Interviewer: This site on a SnoaL-like domain-containing protein from Alphaproteobacteria mixes greasy side chains with charged groups and polar backbone. How does a minibinder cover it without stranding polar atoms away from water?

The target sequence is: MLDDVIARYIQSYNARDIDGMLDCVTDDVVFENISNAGGSMRLDGKDMMRQVAELSGNAFSYRRQRLINVVSGAGKAAAEIEFEGKAAVDLPNGIKAGETVKVRGASFFEFRGNLLCRIADYS

The starting binder is: MSREVLEDLAESFRDFPDDYPETLQLYGELLVKYGEAGVRALRAVRKRLRRLGIKLDIRLARRATFALMEEYGGDPTDAQVDAAIRRFRR

Here is the predicted structure of the unmutated complex.
């Protein structure tokens, strides 16, 4: 089931298991983070995803994504996601190290076979 | 990841306060292509921009840093940094 690979991806993220996250994606995966409040990024391929996952993961002493809803079909899916994290360093928008942030967002996924070939996080 | 890189990233979040995703992407690209030497070059560019009183613009810093790494391979001198900043500042 396509929902199974999304659940494994989120479970791996929560476990800080970057190899597990990358096992869920194609070699040519595209990851995007699009923020209505500030900017976007695009990561092409597993090497870029790995490096940014390490950077962003170390910016939080604790972090978790909670999968709220998933709608899937036609090789695509959309999910409602809740992020909670405790900053390990000062972050933008006045967030200080030690503060907890909670953000509600959405993620869009595209599949090739049983793997994710596109992940787009909106918040 | 070294503690110095994480601390340097936190400084860049302050230097580029409106560009959080772009800052993460820049660090990822520098680390993949050049390792920590790329991060050190970006730090050198940021320090010179602050010292010269030039607005810290992430696009200027990016262009200067990549040019420095391509031309000199790492740990640029102050003169090399100044020249790169002048080249891309317009």
């Amino acid at each position: 089931m396509l929902d199974d690979v999304i659940a494994r991806y989120i479970q791996s993220y929560n476990a800080r298991d970057i190899d597990g996250m990358l096992d869920c994606v194609t070699d040519d995966v595209v990851f995007e983070n699009i923020s209505n409040a500030g900017g976007s990024m695009r990561l092409d391929g597993k090497d870029m995803m790995r490096q940014v996952a390490e950077l962003s993961g170390n910016a939080f002493s604790y972090r978790r994504q909670r999968l709220i809803n998933v709608v899937s079909g036609a090789g695509k899916a959309a999910a409602e996601i809740e992020f909670e994290g405790k900053a390990a360093v000062d972050l933008p928008n006045g967030i200080k190290a030690g503060e907890t942030v909670k953000v509600r967002g959405a993620s869009f996924f595209e599949f090739r076979g049983n793997l994710l070939c596109r992940i787009a996080d909106y918040s | 990841m070294s503690r110095e890189v994480l601390e340097d990233l936190a400084e860049s979040f302050r230097d580029f306060p409106d560009d959080y995703p772009e800052t993460l992407q820049l660090y990822g690209e520098l680390l993949v292509k050049y390792g920590e030497a790329g991060v050190r070059a970006l730090r050198a560019v940021r320090k010179r921009l602050r010292r010269l009183g030039i607005k810290l613009d992430i696009r200027l810093a990016r262009r200067a840093t990549f040019a420095l790494m391509e031309e000199y391979g790492g740990d640029p001198t102050d003169a090399q940094v100044d020249a790169a900043i002048r080249r891309f500042r317009r």

Designer: Each trial edits the best binder so far, which we call the template. All structures and binding effects here are computed predictions, with nothing measured.

Interviewer: What does L to P at position 56 do?

Designer: Predicted binding is essentially unchanged, so the template stays. Neither residue makes lasting contact with the target from this binder loop.

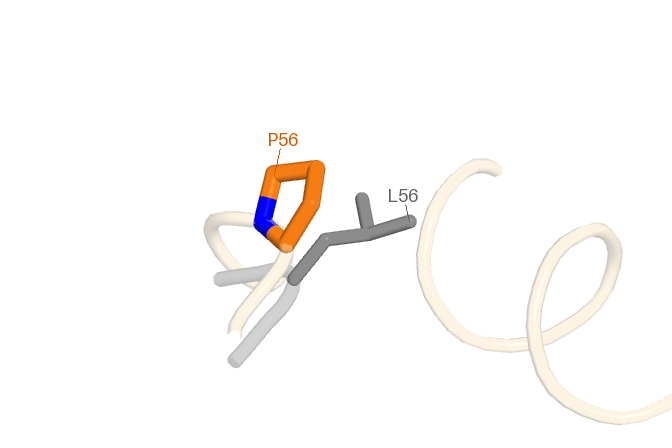
L to P at position 56, old side chain gray and new orange; target residues, blue in close-ups, are too distant to appear. In every panel, a dashed line is a polar contact in that particular model; the discussion ignores those that don't recur across predictions.

Interviewer: And L to W at position 9 with L to Q at position 31?

Designer: The pair is predicted to impair binding severely. Both leucines, on binder helices 1 and 2, rest against target L55, and the variant has no reliable placement. Tryptophan's bulk or glutamine's polarity could be responsible.

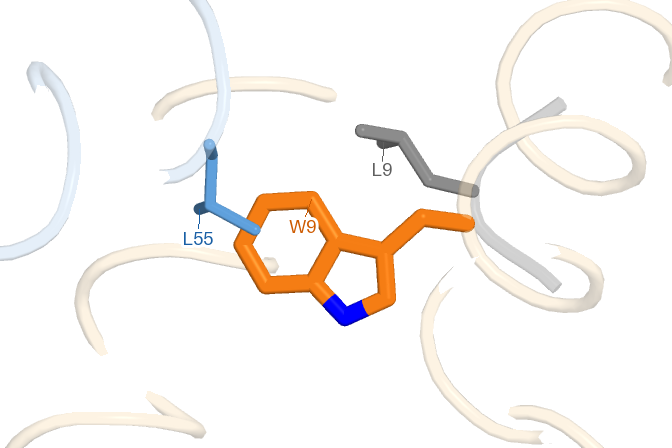
L to W at position 9, overlaid on the template pose beside target L55.

Interviewer: What about V to L at position 32 with F to L at position 66?

Designer: That is expected to help, and becomes the template. On helix 2, binder L32 keeps valine's contacts with target M48 and Q51 and adds D47, although binder E29 loses target M48 and binder L31 loses target Q51. Position 66, on helix 4, has no steady contact either way, but neither edit can be credited alone.

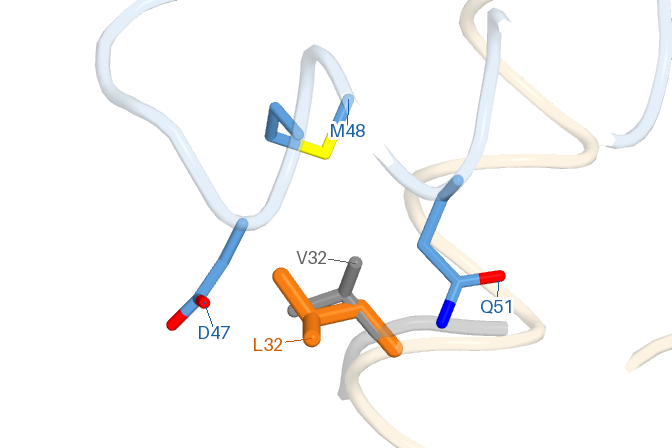
V to L at position 32, with target D47, M48 and Q51.

Interviewer: Next, S to A at position 12, L to A at position 32 and D to N at position 57?

Designer: Together they are expected to hurt. Binder A32 touches target Q51 but gives up D47 and M48, so alanine may be too short. The other positions stay off the interface.

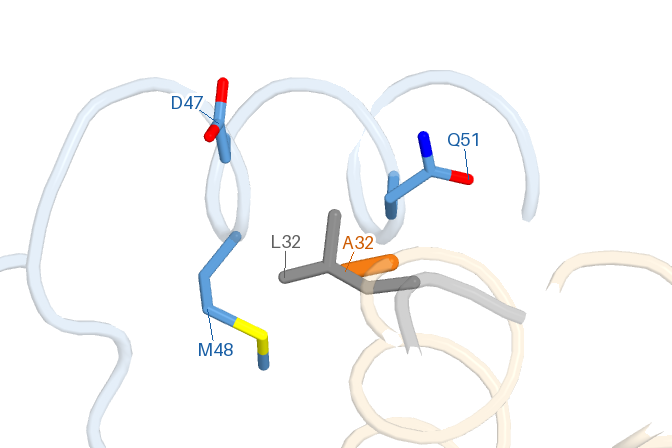
L to A at position 32, with target D47, M48 and Q51.

Interviewer: How about P to R at position 21 and G to R at position 28?

Designer: Predicted binding suffers badly, with no dependable pose. In the template's helix 2, P21 lies against target strand residues G39, S40 and M41, while G28 grazes target M48, Q51, V52 and L55. Either spot may be unable to accommodate a long, charged arginine.

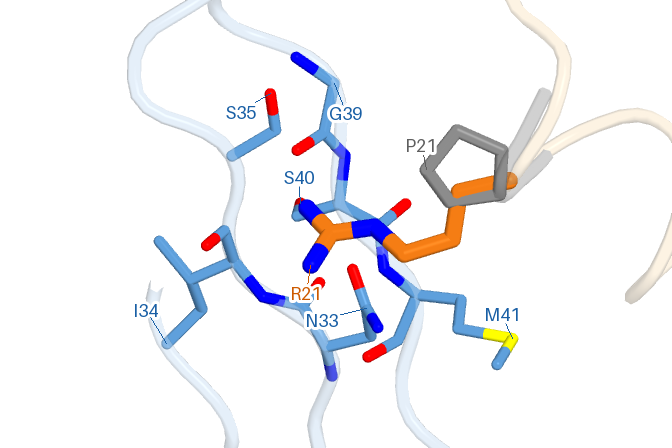
P to R at position 21, overlaid on the template pose near target N33, G39, S40 and M41.

Interviewer: And L to A at position 6 with L to R at position 32?

Designer: They are expected to hurt greatly, leaving the binder's placement uncertain. Binder L6, on helix 1, meets target N58 and V89 in the template. Arginine at 32 would put charge beside the target's greasy M48, a plausible cost that this pair cannot isolate.

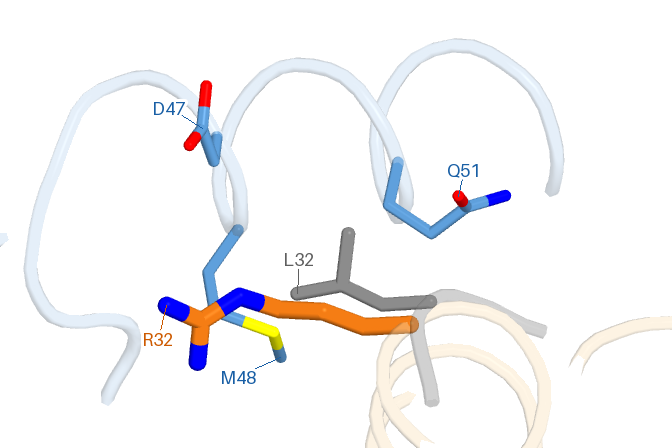
L to R at position 32, with target D47, M48 and Q51.

Interviewer: What of D to P at position 19, L to V at position 32 and E to A at position 70?

Designer: These are predicted to impair binding sharply, and no convincing pose emerges. Contacts don't explain it: binder D19 and E70 have no steady target partners, and valine is the starting residue at 32. Proline might distort the loop before helix 2.

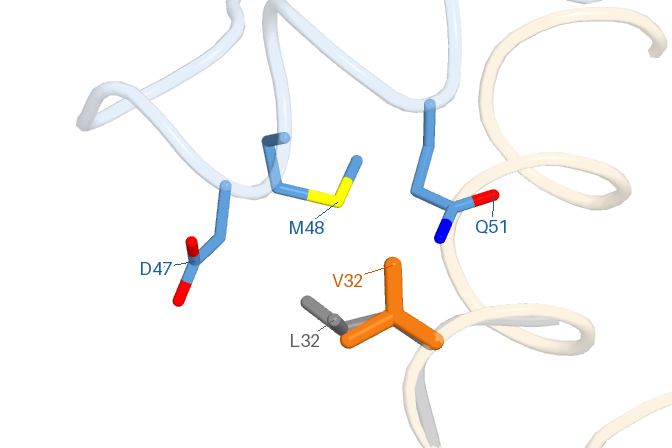
L to V at position 32, overlaid on the template pose near target D47, M48 and Q51.

Interviewer: Then R to F at position 14 with Y to I at position 20?

Designer: Binding is predicted to be far weaker, with the pose unresolved. Phenylalanine cannot reproduce binder R14's salt bridge to target D90, and isoleucine lacks the ring of binder Y20, which rests on target P92. Either loss could matter.

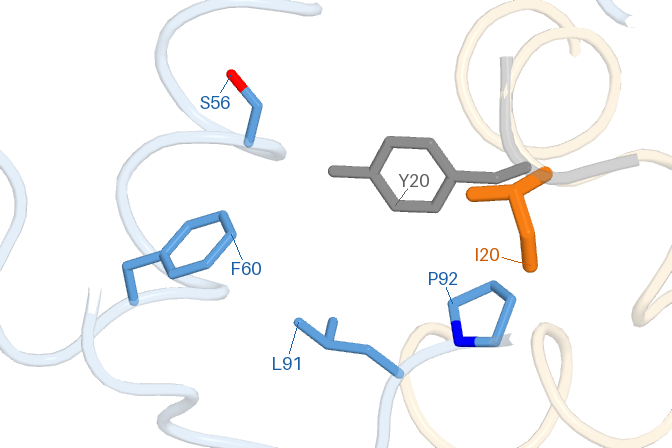
Y to I at position 20, overlaid on the template pose near target S56, F60, L91 and P92.

Interviewer: What does E to T at position 22 do?

Designer: It leaves expected binding about level and is not kept. On helix 2, glutamate only brushes target G39 and S40, whereas threonine hydrogen-bonds to the S40 backbone. That bond may merely replace one with water.

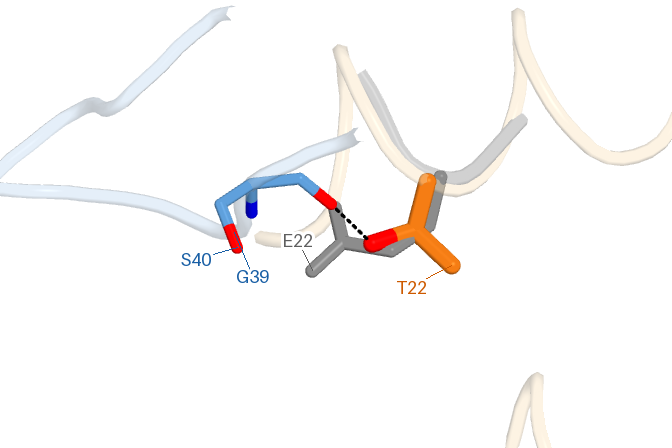
E to T at position 22, with target G39 and S40.

Interviewer: And L to E at position 31?

Designer: This edit is predicted to impair binding. Leucine sits against target L55, while glutamate hardly reaches it or Q51. A carboxylate is probably a poor cover for that nonpolar side chain.

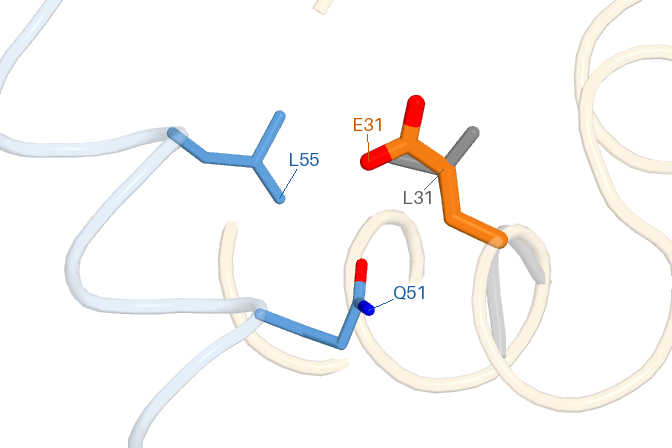
L to E at position 31, with target Q51 and L55.

Interviewer: How does P to Q at position 21 fare?

Designer: It is predicted to improve binding and joins the template. Glutamine retains contact with target G39, S40 and M41 and adds N33 and G38, with a hydrogen bond to N33 and a backbone-to-backbone one to G38. An uncharged amide seems to suit these strands, and removing proline also frees a backbone NH.

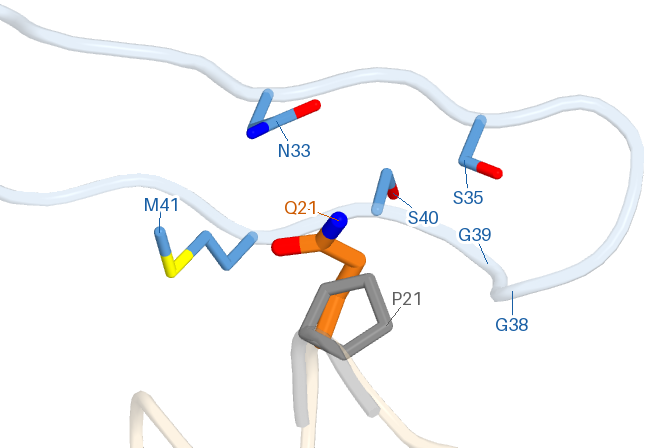
P to Q at position 21, with target N33, S35 and G38 through M41.

Interviewer: Next, L to A at position 6, Q to N at position 21 and L to V at position 32?

Designer: The combination is expected to help, so all three enter the template. Binder N21 hydrogen-bonds to target N33 and to the backbones of N33 and G39, while letting go of G38. Binder A6 loses target N58 and V89, and binder V32 keeps leucine's partners.

Elsewhere, binder P17 gains a backbone hydrogen bond with target N93, binder L31 regains target Q51, and binder R14 trades its salt bridge with target D90 for simple contact. The shorter amide may fit better, but its share is not isolated.

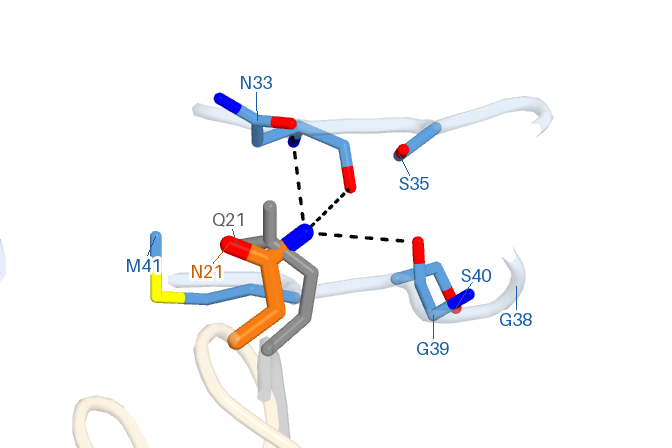
Q to N at position 21, with target N33, S35 and G38 through M41.

Interviewer: What about F to I at position 13, N to R at position 21 and E to N at position 29?

Designer: A large loss of binding is predicted, without a trustworthy pose. The edits replace binder F13's ring against target V89, L91 and P92, the amide bonded to the target strands, and binder E29 beside target M48. Any could contribute.

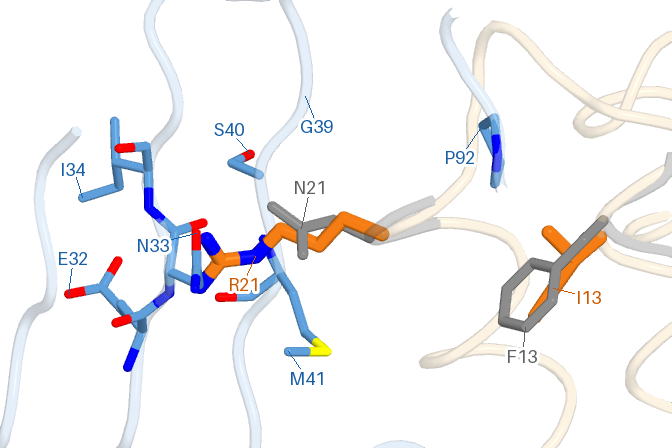
N to R at position 21 and F to I at position 13, overlaid on the template pose near target N33, G39, M41 and P92.

Interviewer: And L to F at both positions 9 and 24?

Designer: That is expected to hurt badly, and the binder cannot be placed reliably. Both leucines touch target L55, and binder L24, on helix 2, also meets target S56. Two rings may overcrowd this space.

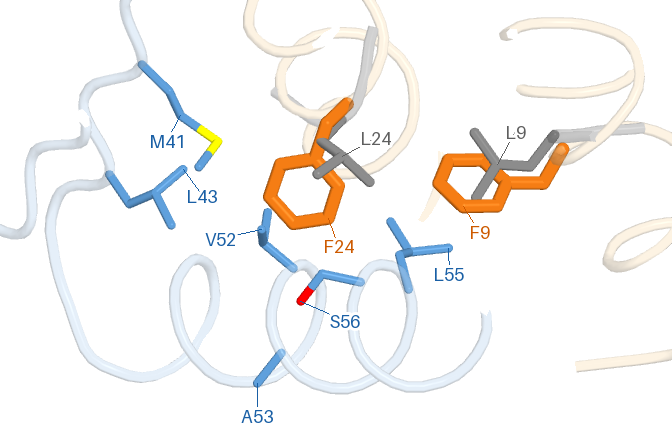
L to F at positions 9 and 24, overlaid on the template pose near target M41, V52, L55 and S56.

Interviewer: How about F to Y at position 13 with L to Y at position 31?

Designer: These are predicted to impair binding heavily, again with no settled pose. Position 13 would bring a hydroxyl to the target's nonpolar V89, L91 and P92, and position 31 a larger ring to target Q51 and L55. Either might fit poorly.

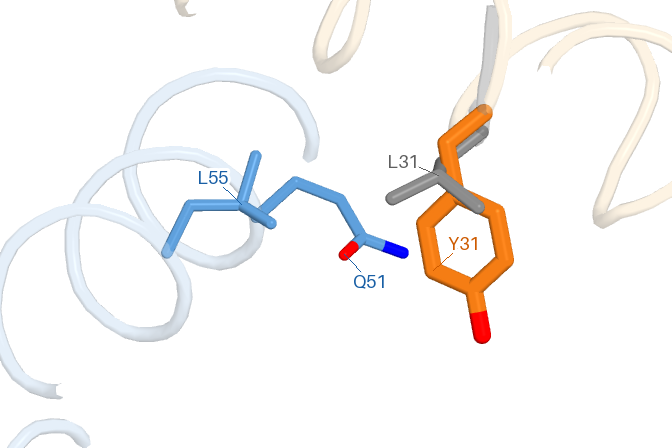
L to Y at position 31, overlaid on the template pose near target Q51 and L55.

Interviewer: What does L to Q at position 24 do?

Designer: Alone, it is expected to hurt greatly. Glutamine keeps target S56 but loses L55. Binder F13, R14 and P17 also lose target P92, D90 and N93, respectively, suggesting that this leucine helps seat the binder against the target loop too.

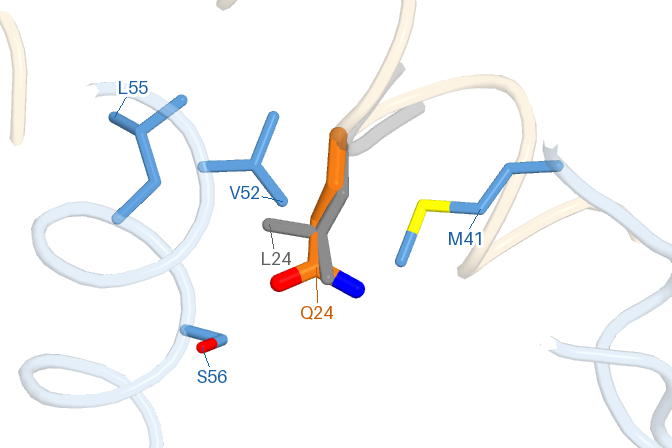
L to Q at position 24, with target M41, V52, L55 and S56.

Interviewer: Which design is best overall?

Designer: The current template, predicted to bind far better than the start. It carries L to A at position 6, P to N at position 21 and F to L at position 66, with valine restored at 32.

Its sequence is: MSREVAEDLAESFRDFPDDYNETLQLYGELLVKYGEAGVRALRAVRKRLRRLGIKLDIRLARRATLALMEEYGGDPTDAQVDAAIRRFRR

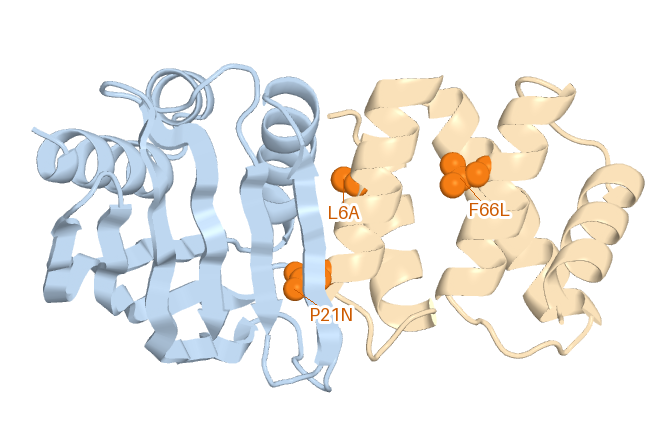
The final complex, target pale blue and binder pale orange, with side chains that differ from the start as orange spheres.

Interviewer: So what does this target want from a binder?

Designer: The predictions favor leucines around target L55, most clearly at binder positions 24 and 31 and probably at 9. They favor a neutral amide at binder position 21, hydrogen-bonding to target N33 and nearby backbone, and valine or leucine at 32 against target D47, M48 and Q51. Binder F13, R14 and Y20 cover the target loop from V89 to P92 and look worth keeping, though only combined edits probe them.

Single edits argue against glutamine at binder position 24 and glutamate at 31. More tentatively, the predictions disfavor arginine at 21, 28 or 32, alanine at 32, and bulky rings in place of the leucines around target L55.